Designing a minibinder against a bacterial HMA domain-containing protein

The target was an HMA domain-containing protein from bacteria.

Target sequence: MKTNDKTLKFKTNINCSGCVEKVTPFLNDANGICHWDVDTANKDKILSVHSEGITEEEVIQKVQDAGFKIELLTQ

Starting binder sequence: SPMRENAIIERIAREAVVMVDSWSALLALVRRRVAERLNGGRELPDSLDLKVIQASSRIYKEYKRAKAQQ

Structure prediction before any mutation:
Amino acid sequence: MKTNDKTLKFKTNINCSGCVEKVTPFLNDANGICHWDVDTANKDKILSVHSEGITEEEVIQKVQDAGFKIELLTQ
Amino acid sequence: SPMRENAIIERIAREAVVMVDSWSALLALVRRRVAERLNGGRELPDSLDLKVIQASSRIYKEYKRAKAQQ
Repeated sequence: MKTNDKTLKFKTNINCSGCVEKVTPFLNDANGICHWDVDTANKDKILSVHSEGITEEEVIQKVQDAGFKIELLTQ
Repeated sequence: SPMRENAIIERIAREAVVMVDSWSALLALVRRRVAERLNGGRELPDSLDLKVIQASSRIYKEYKRAKAQQ
């Protein structure tokens, strides 16, 4: 079993392709992300991050730096 | 068909990534070529543009990682 891989999930306001384009360099340049995607069709605009070391707090900071709202999905 | 559409986008992105020097240049090139091939040359609707961004992002990251190993 791969013990360091985990999927972090967040509710965001990243609601369109232009928003995804804007956040892309912030997430692609981050260390410790294997893969990420945004489900803009979901009402909560779920960002999924497959972490190889990035923390929830670091993801939040990157998304906020790109100008978007984000909160950890606890449910 | 969504599978044929995805395959065309991926092929375009793989051809384009070796032609450009930056993420923004890659995205601009892939958008233009996908618009020509799949949308009559018109600006991409949101759902198609999202597919372009996601495929281009993955391919760009793979390409940059491969170049760093040289």

All structures and outcomes described here were predicted by computation, and none was tested in an experiment.

Mutant 1. With the starting binder as the parent sequence, I53N and K61R were made together in helix 3, and the mutant was expected to be a weaker binder. I53 had rested against target S17, V20 and E21, while K61 had hydrogen-bonded to the backbone of target I33. The mutant could not be placed reliably on the target. A polar asparagine probably suited the surface around V20 poorly, but its effect could not be separated from that of K61R.

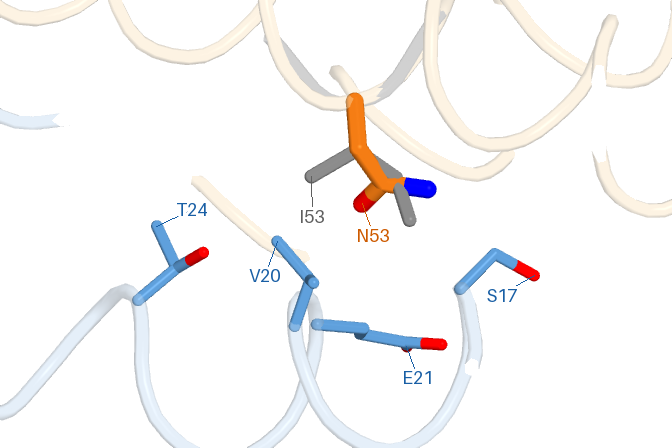
Binder replacement I53N, overlaid on the parent's pose, with the old side chain in gray, the new one in orange and target S17, V20, E21 and T24 in blue. These views use one predicted model apiece and draw its polar contacts as dashes; the discussion ignores those that don't recur across predictions.

Mutant 2. A28K, in the binder's helix 2, was predicted to leave the stability of the complex about unchanged. Neither alanine nor lysine kept up a contact with the target, which probably explained why the extra length and charge mattered so little. The replacement was not kept.

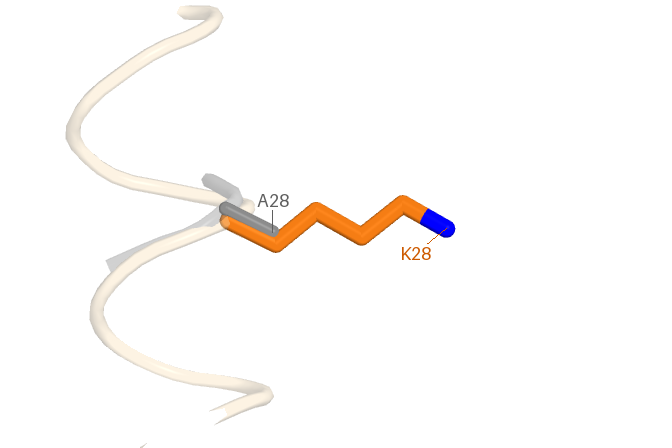
Binder replacement A28K, with no target residue near enough to be drawn.

Mutant 3. The helix 2 replacements L27N and R31T were predicted to destabilize the complex. Both original residues had engaged target E21, L27 by packing against it and R31 through a salt bridge. No dependable arrangement emerged for the mutant. Threonine could not supply a positive charge, and asparagine offered less nonpolar surface than leucine, so either replacement might have been responsible.

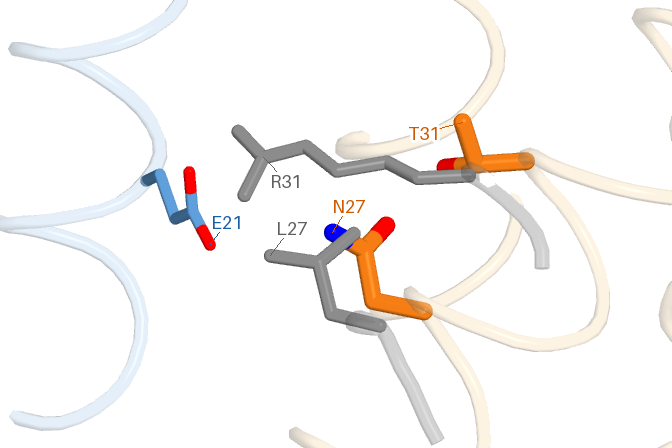
Binder replacements L27N and R31T, shown with target E21.

Mutant 4. I53R, made alone, was expected to give a weaker binder. The isoleucine had lain against the helical target residues S17, V20 and E21, whereas the arginine mutant had no well-defined position on the target. The likely reason was that this spot called for a compact nonpolar group, and that even the nearby negative charge of E21 could not make up for the difficulty of fitting in an arginine.

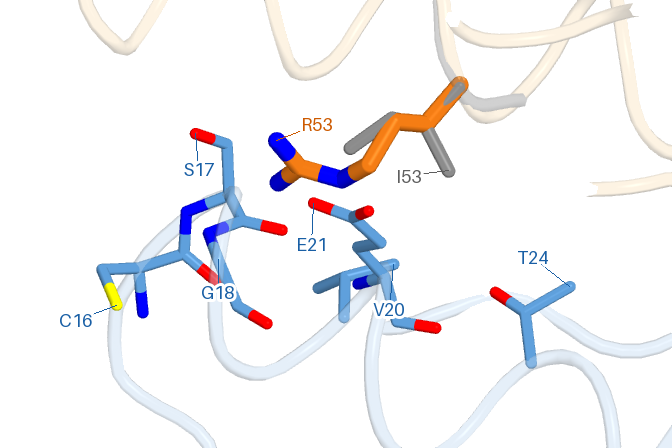
Binder replacement I53R, overlaid on the parent's pose, among target residues including S17, V20, E21 and T24.

Mutant 5. In helix 3, L50Y was predicted to destabilize the complex. The leucine had packed against target S17 and V20, sharing that patch with binder I53. The mutant complex was too uncertain for new contacts to be assigned, but the larger, rigid ring of tyrosine may have been hard to accommodate there.

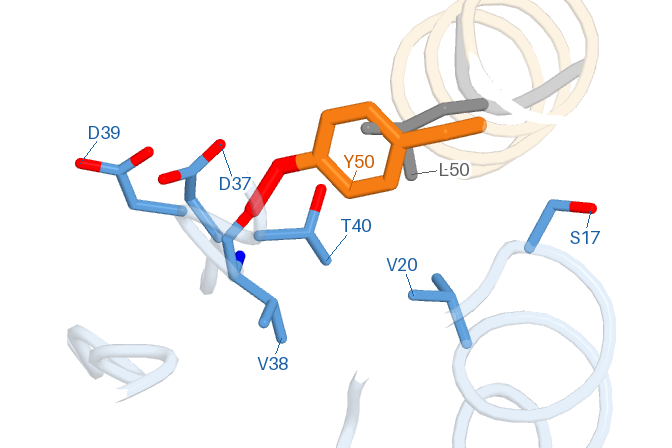
Binder replacement L50Y, with target S17, V20 and the stretch from D37 to T40.

Mutant 6. A mutant combining W23Y and R31I in helix 2 was expected to be a weaker binder. In the parent sequence, W23 lay against target T24 and R31 paired with target E21; the mutant yielded no trustworthy binding geometry. One replacement shrank an aromatic surface and the other removed a charge, so the pair did not reveal whether tyrosine alone would be tolerated.

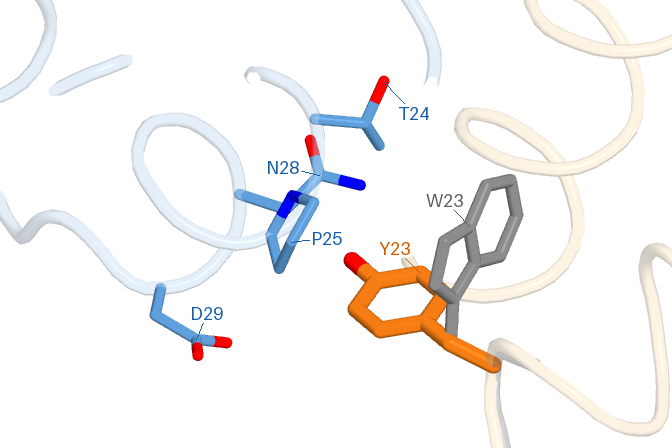
Binder replacement W23Y, overlaid on the parent's pose, with target T24, P25, N28 and D29.

Mutant 7. D46M, in helix 3, was predicted to make the complex less stable. The aspartate had touched target C16 and hydrogen-bonded to both the backbone and the side chain of target S17. How the mutant would sit on the target remained unclear. Methionine, a poor hydrogen-bond partner, presumably could not stand in for the carboxylate.

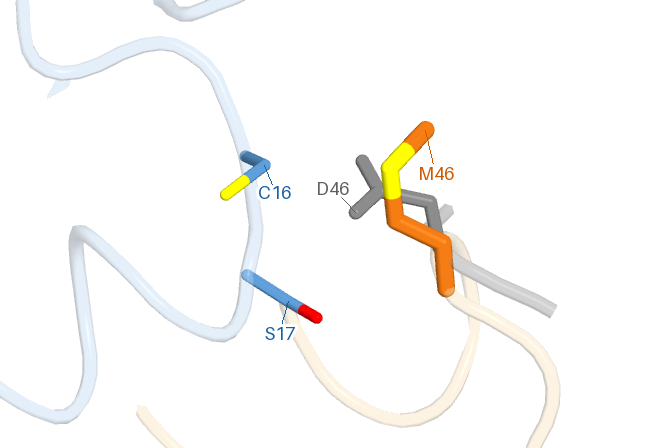
Binder replacement D46M beside target C16 and S17.

Mutant 8. R31I on its own was expected to give a weaker binder. Isoleucine could not reproduce the arginine's salt bridge to target E21, and the mutant had no reliable docked arrangement. This pointed to the charge pair as an important part of the interface. Its loss could also have accounted for mutants 3 and 6, without showing that their other replacements were harmless.

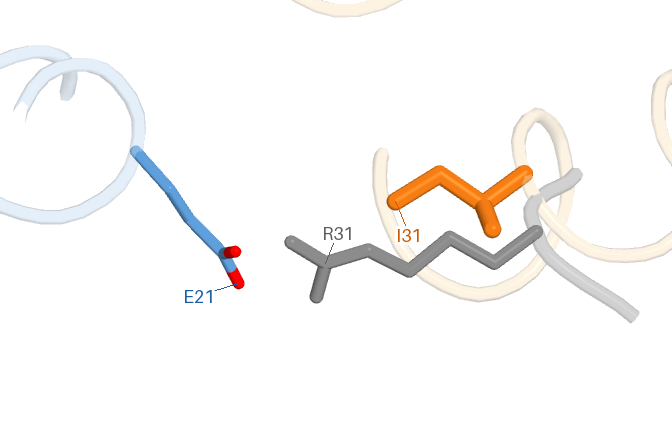
Binder replacement R31I, shown with target E21.

Mutant 9. Together, L50S and I53H were predicted to destabilize the complex, so the starting binder remained the parent sequence. L50 and I53, about a turn apart on helix 3, had jointly covered target S17 and V20, with I53 also reaching E21. The mutant's placement was uncertain. Two more polar side chains probably eroded this hydrophobic patch, although the share of each was unknown.

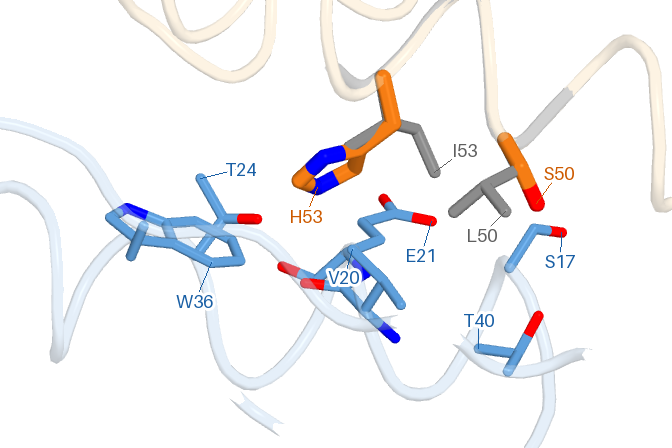
Binder replacements L50S and I53H, overlaid on the parent's pose, with target S17, V20, E21, T24, W36 and T40.

Mutant 10. D46E was predicted to stabilize the complex, and this mutant became the parent sequence. Glutamate kept the hydrogen bonds to the backbone and side chain of target S17, and it packed against S17 instead of C16. Farther along helix 3, binder S57 gained a backbone hydrogen bond to target N28, and binder K61 came to rest against the same residue. Read alongside D46M, this suggested that the carboxylate mattered and that a longer reach let the helix settle more favorably.

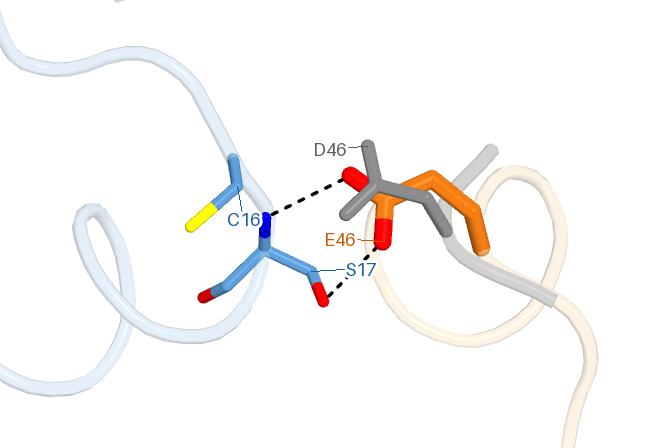
Binder replacement D46E beside target C16 and S17.

Mutant 11. The K61Q mutant was expected to be a weaker binder than the new parent sequence. Glutamine still lay against target N28 but lacked the lysine's hydrogen bond to the backbone of I33, in a target loop. The backbone hydrogen bond from binder S57 to N28 also disappeared. The shorter, neutral side chain was probably less able to reach and hold that loop.

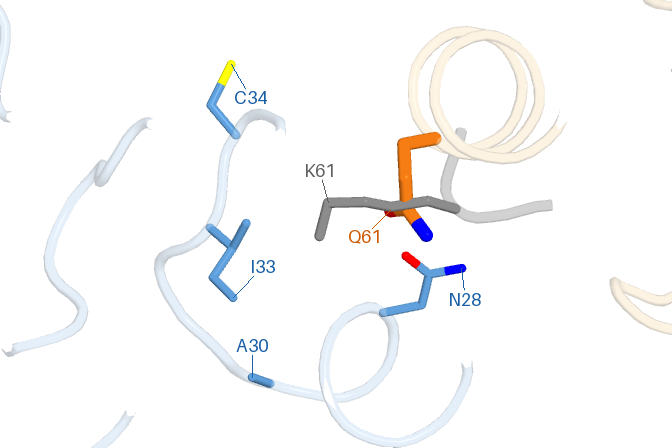
Binder replacement K61Q, with target N28, A30, I33 and C34.

Mutant 12. R31N in helix 2 and R65K in helix 3 were together predicted to destabilize the complex severely. R31 had paired with target E21, while R65 had formed a salt bridge with target E52 and a hydrogen bond to the backbone of target I33. No credible arrangement was found for the mutant. Losing R31 probably contributed, given mutant 8. Lysine kept the charge at position 65 but had less reach and hydrogen-bonding capacity, a possible further cost that was not tested alone.

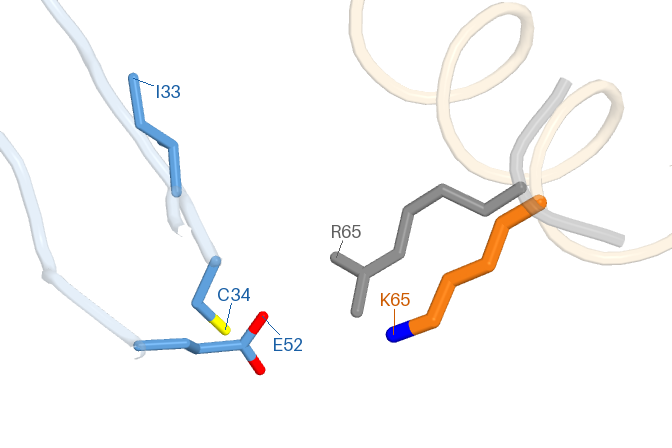
Binder replacement R65K, overlaid on the parent's pose, with target I33, C34 and E52.

Mutant 13. S57A, in helix 3, was expected to give a much stronger binder and was carried forward. The serine's side-chain hydrogen bond to target N28 was lost, but the backbone one remained, and alanine now packed against target T24 and against W36, on a target strand. A small nonpolar group apparently suited this site far better than a hydroxyl. A polar group must shed water to enter an interface, and the serine's hydrogen bond may not have repaid that cost.

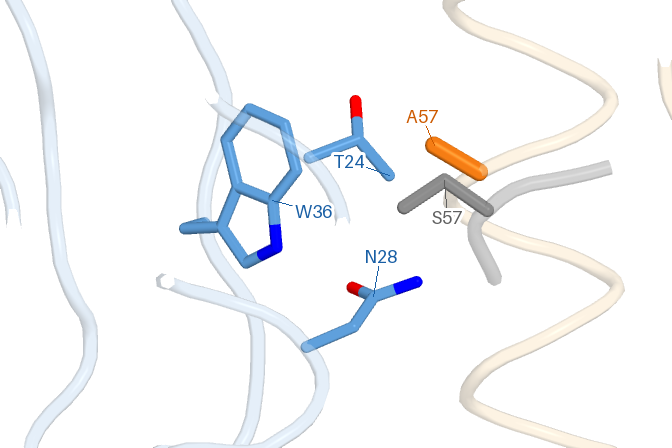
Binder replacement S57A, with target T24, N28 and W36.

Mutant 14. Y60N, about a turn farther along helix 3, was predicted to stabilize the complex and joined the parent sequence. Both tyrosine and asparagine only grazed target N28, so the local contacts did not explain the gain. Elsewhere, binder W23 acquired a hydrogen bond to the backbone of target E21, possibly reflecting a small shift once the bulky ring was gone.

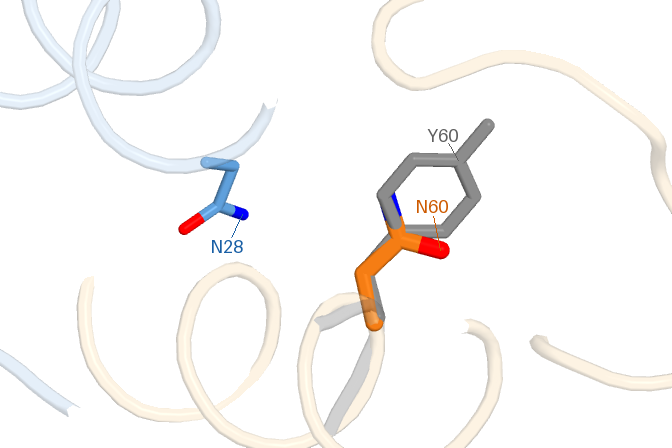
Binder replacement Y60N near target N28.

Mutant 15. With A25S in helix 2, the mutant was expected to bind about as well as the parent sequence. Neither residue made a lasting contact with the target, so the added hydroxyl appeared to have little to gain or disturb at the interface. The alanine was retained.

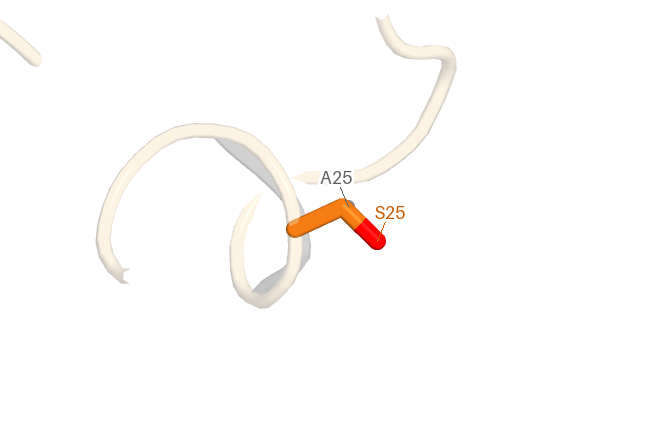
Binder replacement A25S, with no target residue within drawing distance.

Mutant 16. The helix 3 pair I53V and K64I was expected to give a stronger binder, and both replacements were kept. Valine maintained the packing against target V20 and E21 but no longer reached S17. K64 had made no persistent contact, whereas isoleucine lay against target N28. Nearby, binder N60 gained a hydrogen bond to N28, and binder K61 gained hydrogen bonds to the backbone of target N28 and A30, while binder L50 lost touch with V20. A closer fit around N28 plausibly outweighed the lost packing, but neither replacement could be credited individually.

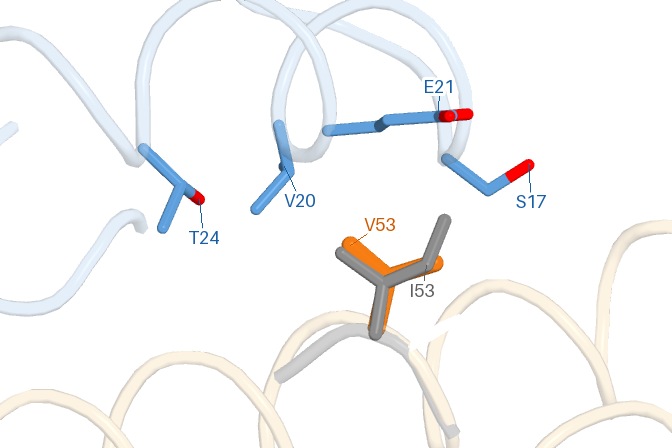
Binder replacement I53V, with target S17, V20, E21 and T24.

Mutant 17. L27K and V53K, made together, were expected to give a much weaker binder. Binder L27 and V53 had both packed against target E21, and V53 had also met V20. The mutant could not be positioned with any certainty. Although both lysines were introduced near a glutamate, the result agreed with I53R in suggesting that added positive charge could not substitute for nonpolar packing here. Their separate effects were unresolved.

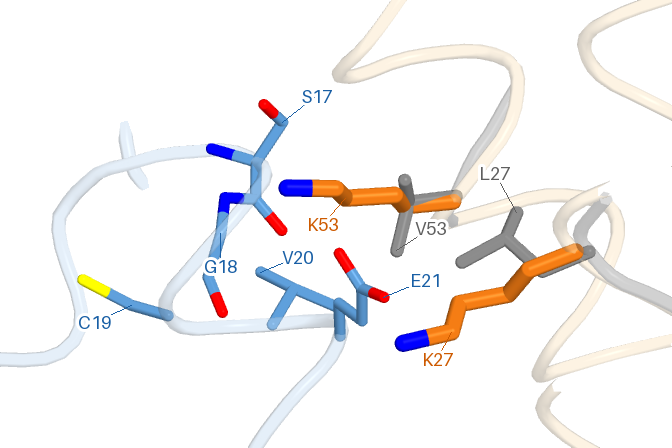
Binder replacements L27K and V53K, overlaid on the parent's pose, with target residues S17 through E21.

Mutant 18. L50V was predicted to leave the complex about as stable as before and was not adopted. Leucine had touched target S17 and T40 in this parent sequence. Valine reached only S17, which binder V53 now contacted as well. The position thus seemed to tolerate a smaller aliphatic side chain, in contrast to the tyrosine tried in the starting binder.

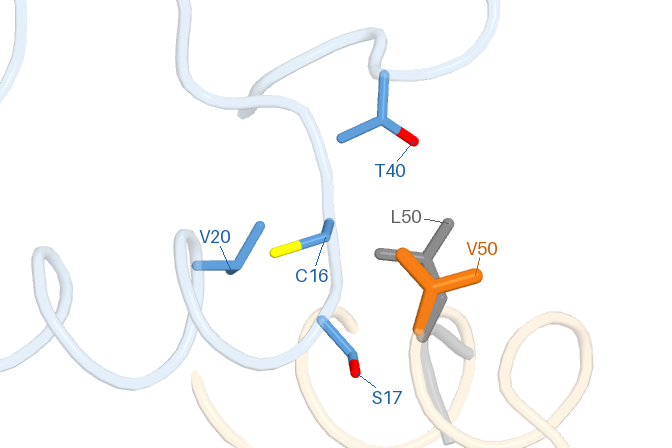
Binder replacement L50V, with target C16, S17, V20 and T40.

The best design overall was mutant 16, which carried D46E, I53V, S57A, Y60N and K64I. It was expected to be a much stronger binder than the starting sequence, and its interface was predicted with confidence.

Final binder sequence: SPMRENAIIERIAREAVVMVDSWSALLALVRRRVAERLNGGRELPESLDLKVVQASARINKEYIRAKAQQ

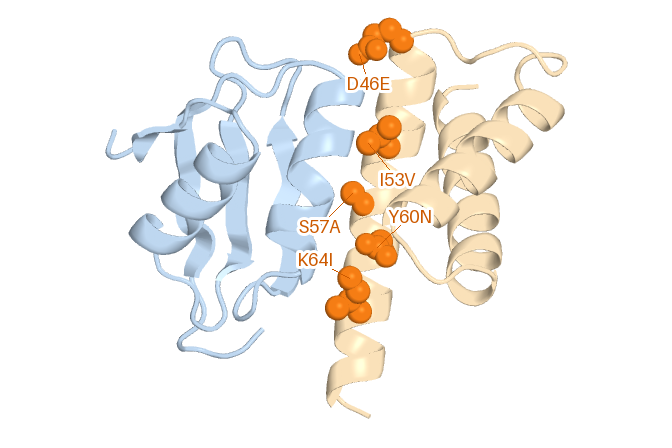
The whole final complex, with the target in pale blue, the binder in pale orange and the side chains that differ from the start as orange spheres.

Taken together, the predictions favored compact nonpolar side chains along the middle of the binder's helix 3. Alanine at position 57, facing target T24 and W36, gave the clearest gain. Position 53 suited valine or isoleucine against target V20 and E21, and position 50 suited leucine or valine against target S17.

Around this core, the predictions favored long, charged side chains with specific partners. These were glutamate at binder position 46 for hydrogen bonds to target S17, arginine at 31 for the salt bridge to target E21, and lysine at 61, which in the final model bonded to the backbone of target L27, N28 and A30. Near target N28, asparagine was preferred to tyrosine at binder position 60, and isoleucine at 64 was favored in combination with V53. The final model also placed binder W23 against target T24 and P25, binder L27 against target E21, and binder R65 in a salt bridge with target E52, although none of these was changed alone. Binder D49 and Q54, never varied, hydrogen-bonded to target S17 and the backbone of target V38, respectively.

Replacements at binder positions 25 and 28, which made no lasting contact with the target, offered no predicted benefit. The predictions argued against removing the charge at 31, 46 or 61, against a bulky aromatic ring at 50, and against polar or charged side chains in the nonpolar core, even where a nearby opposite charge or a possible hydrogen bond made them look attractive.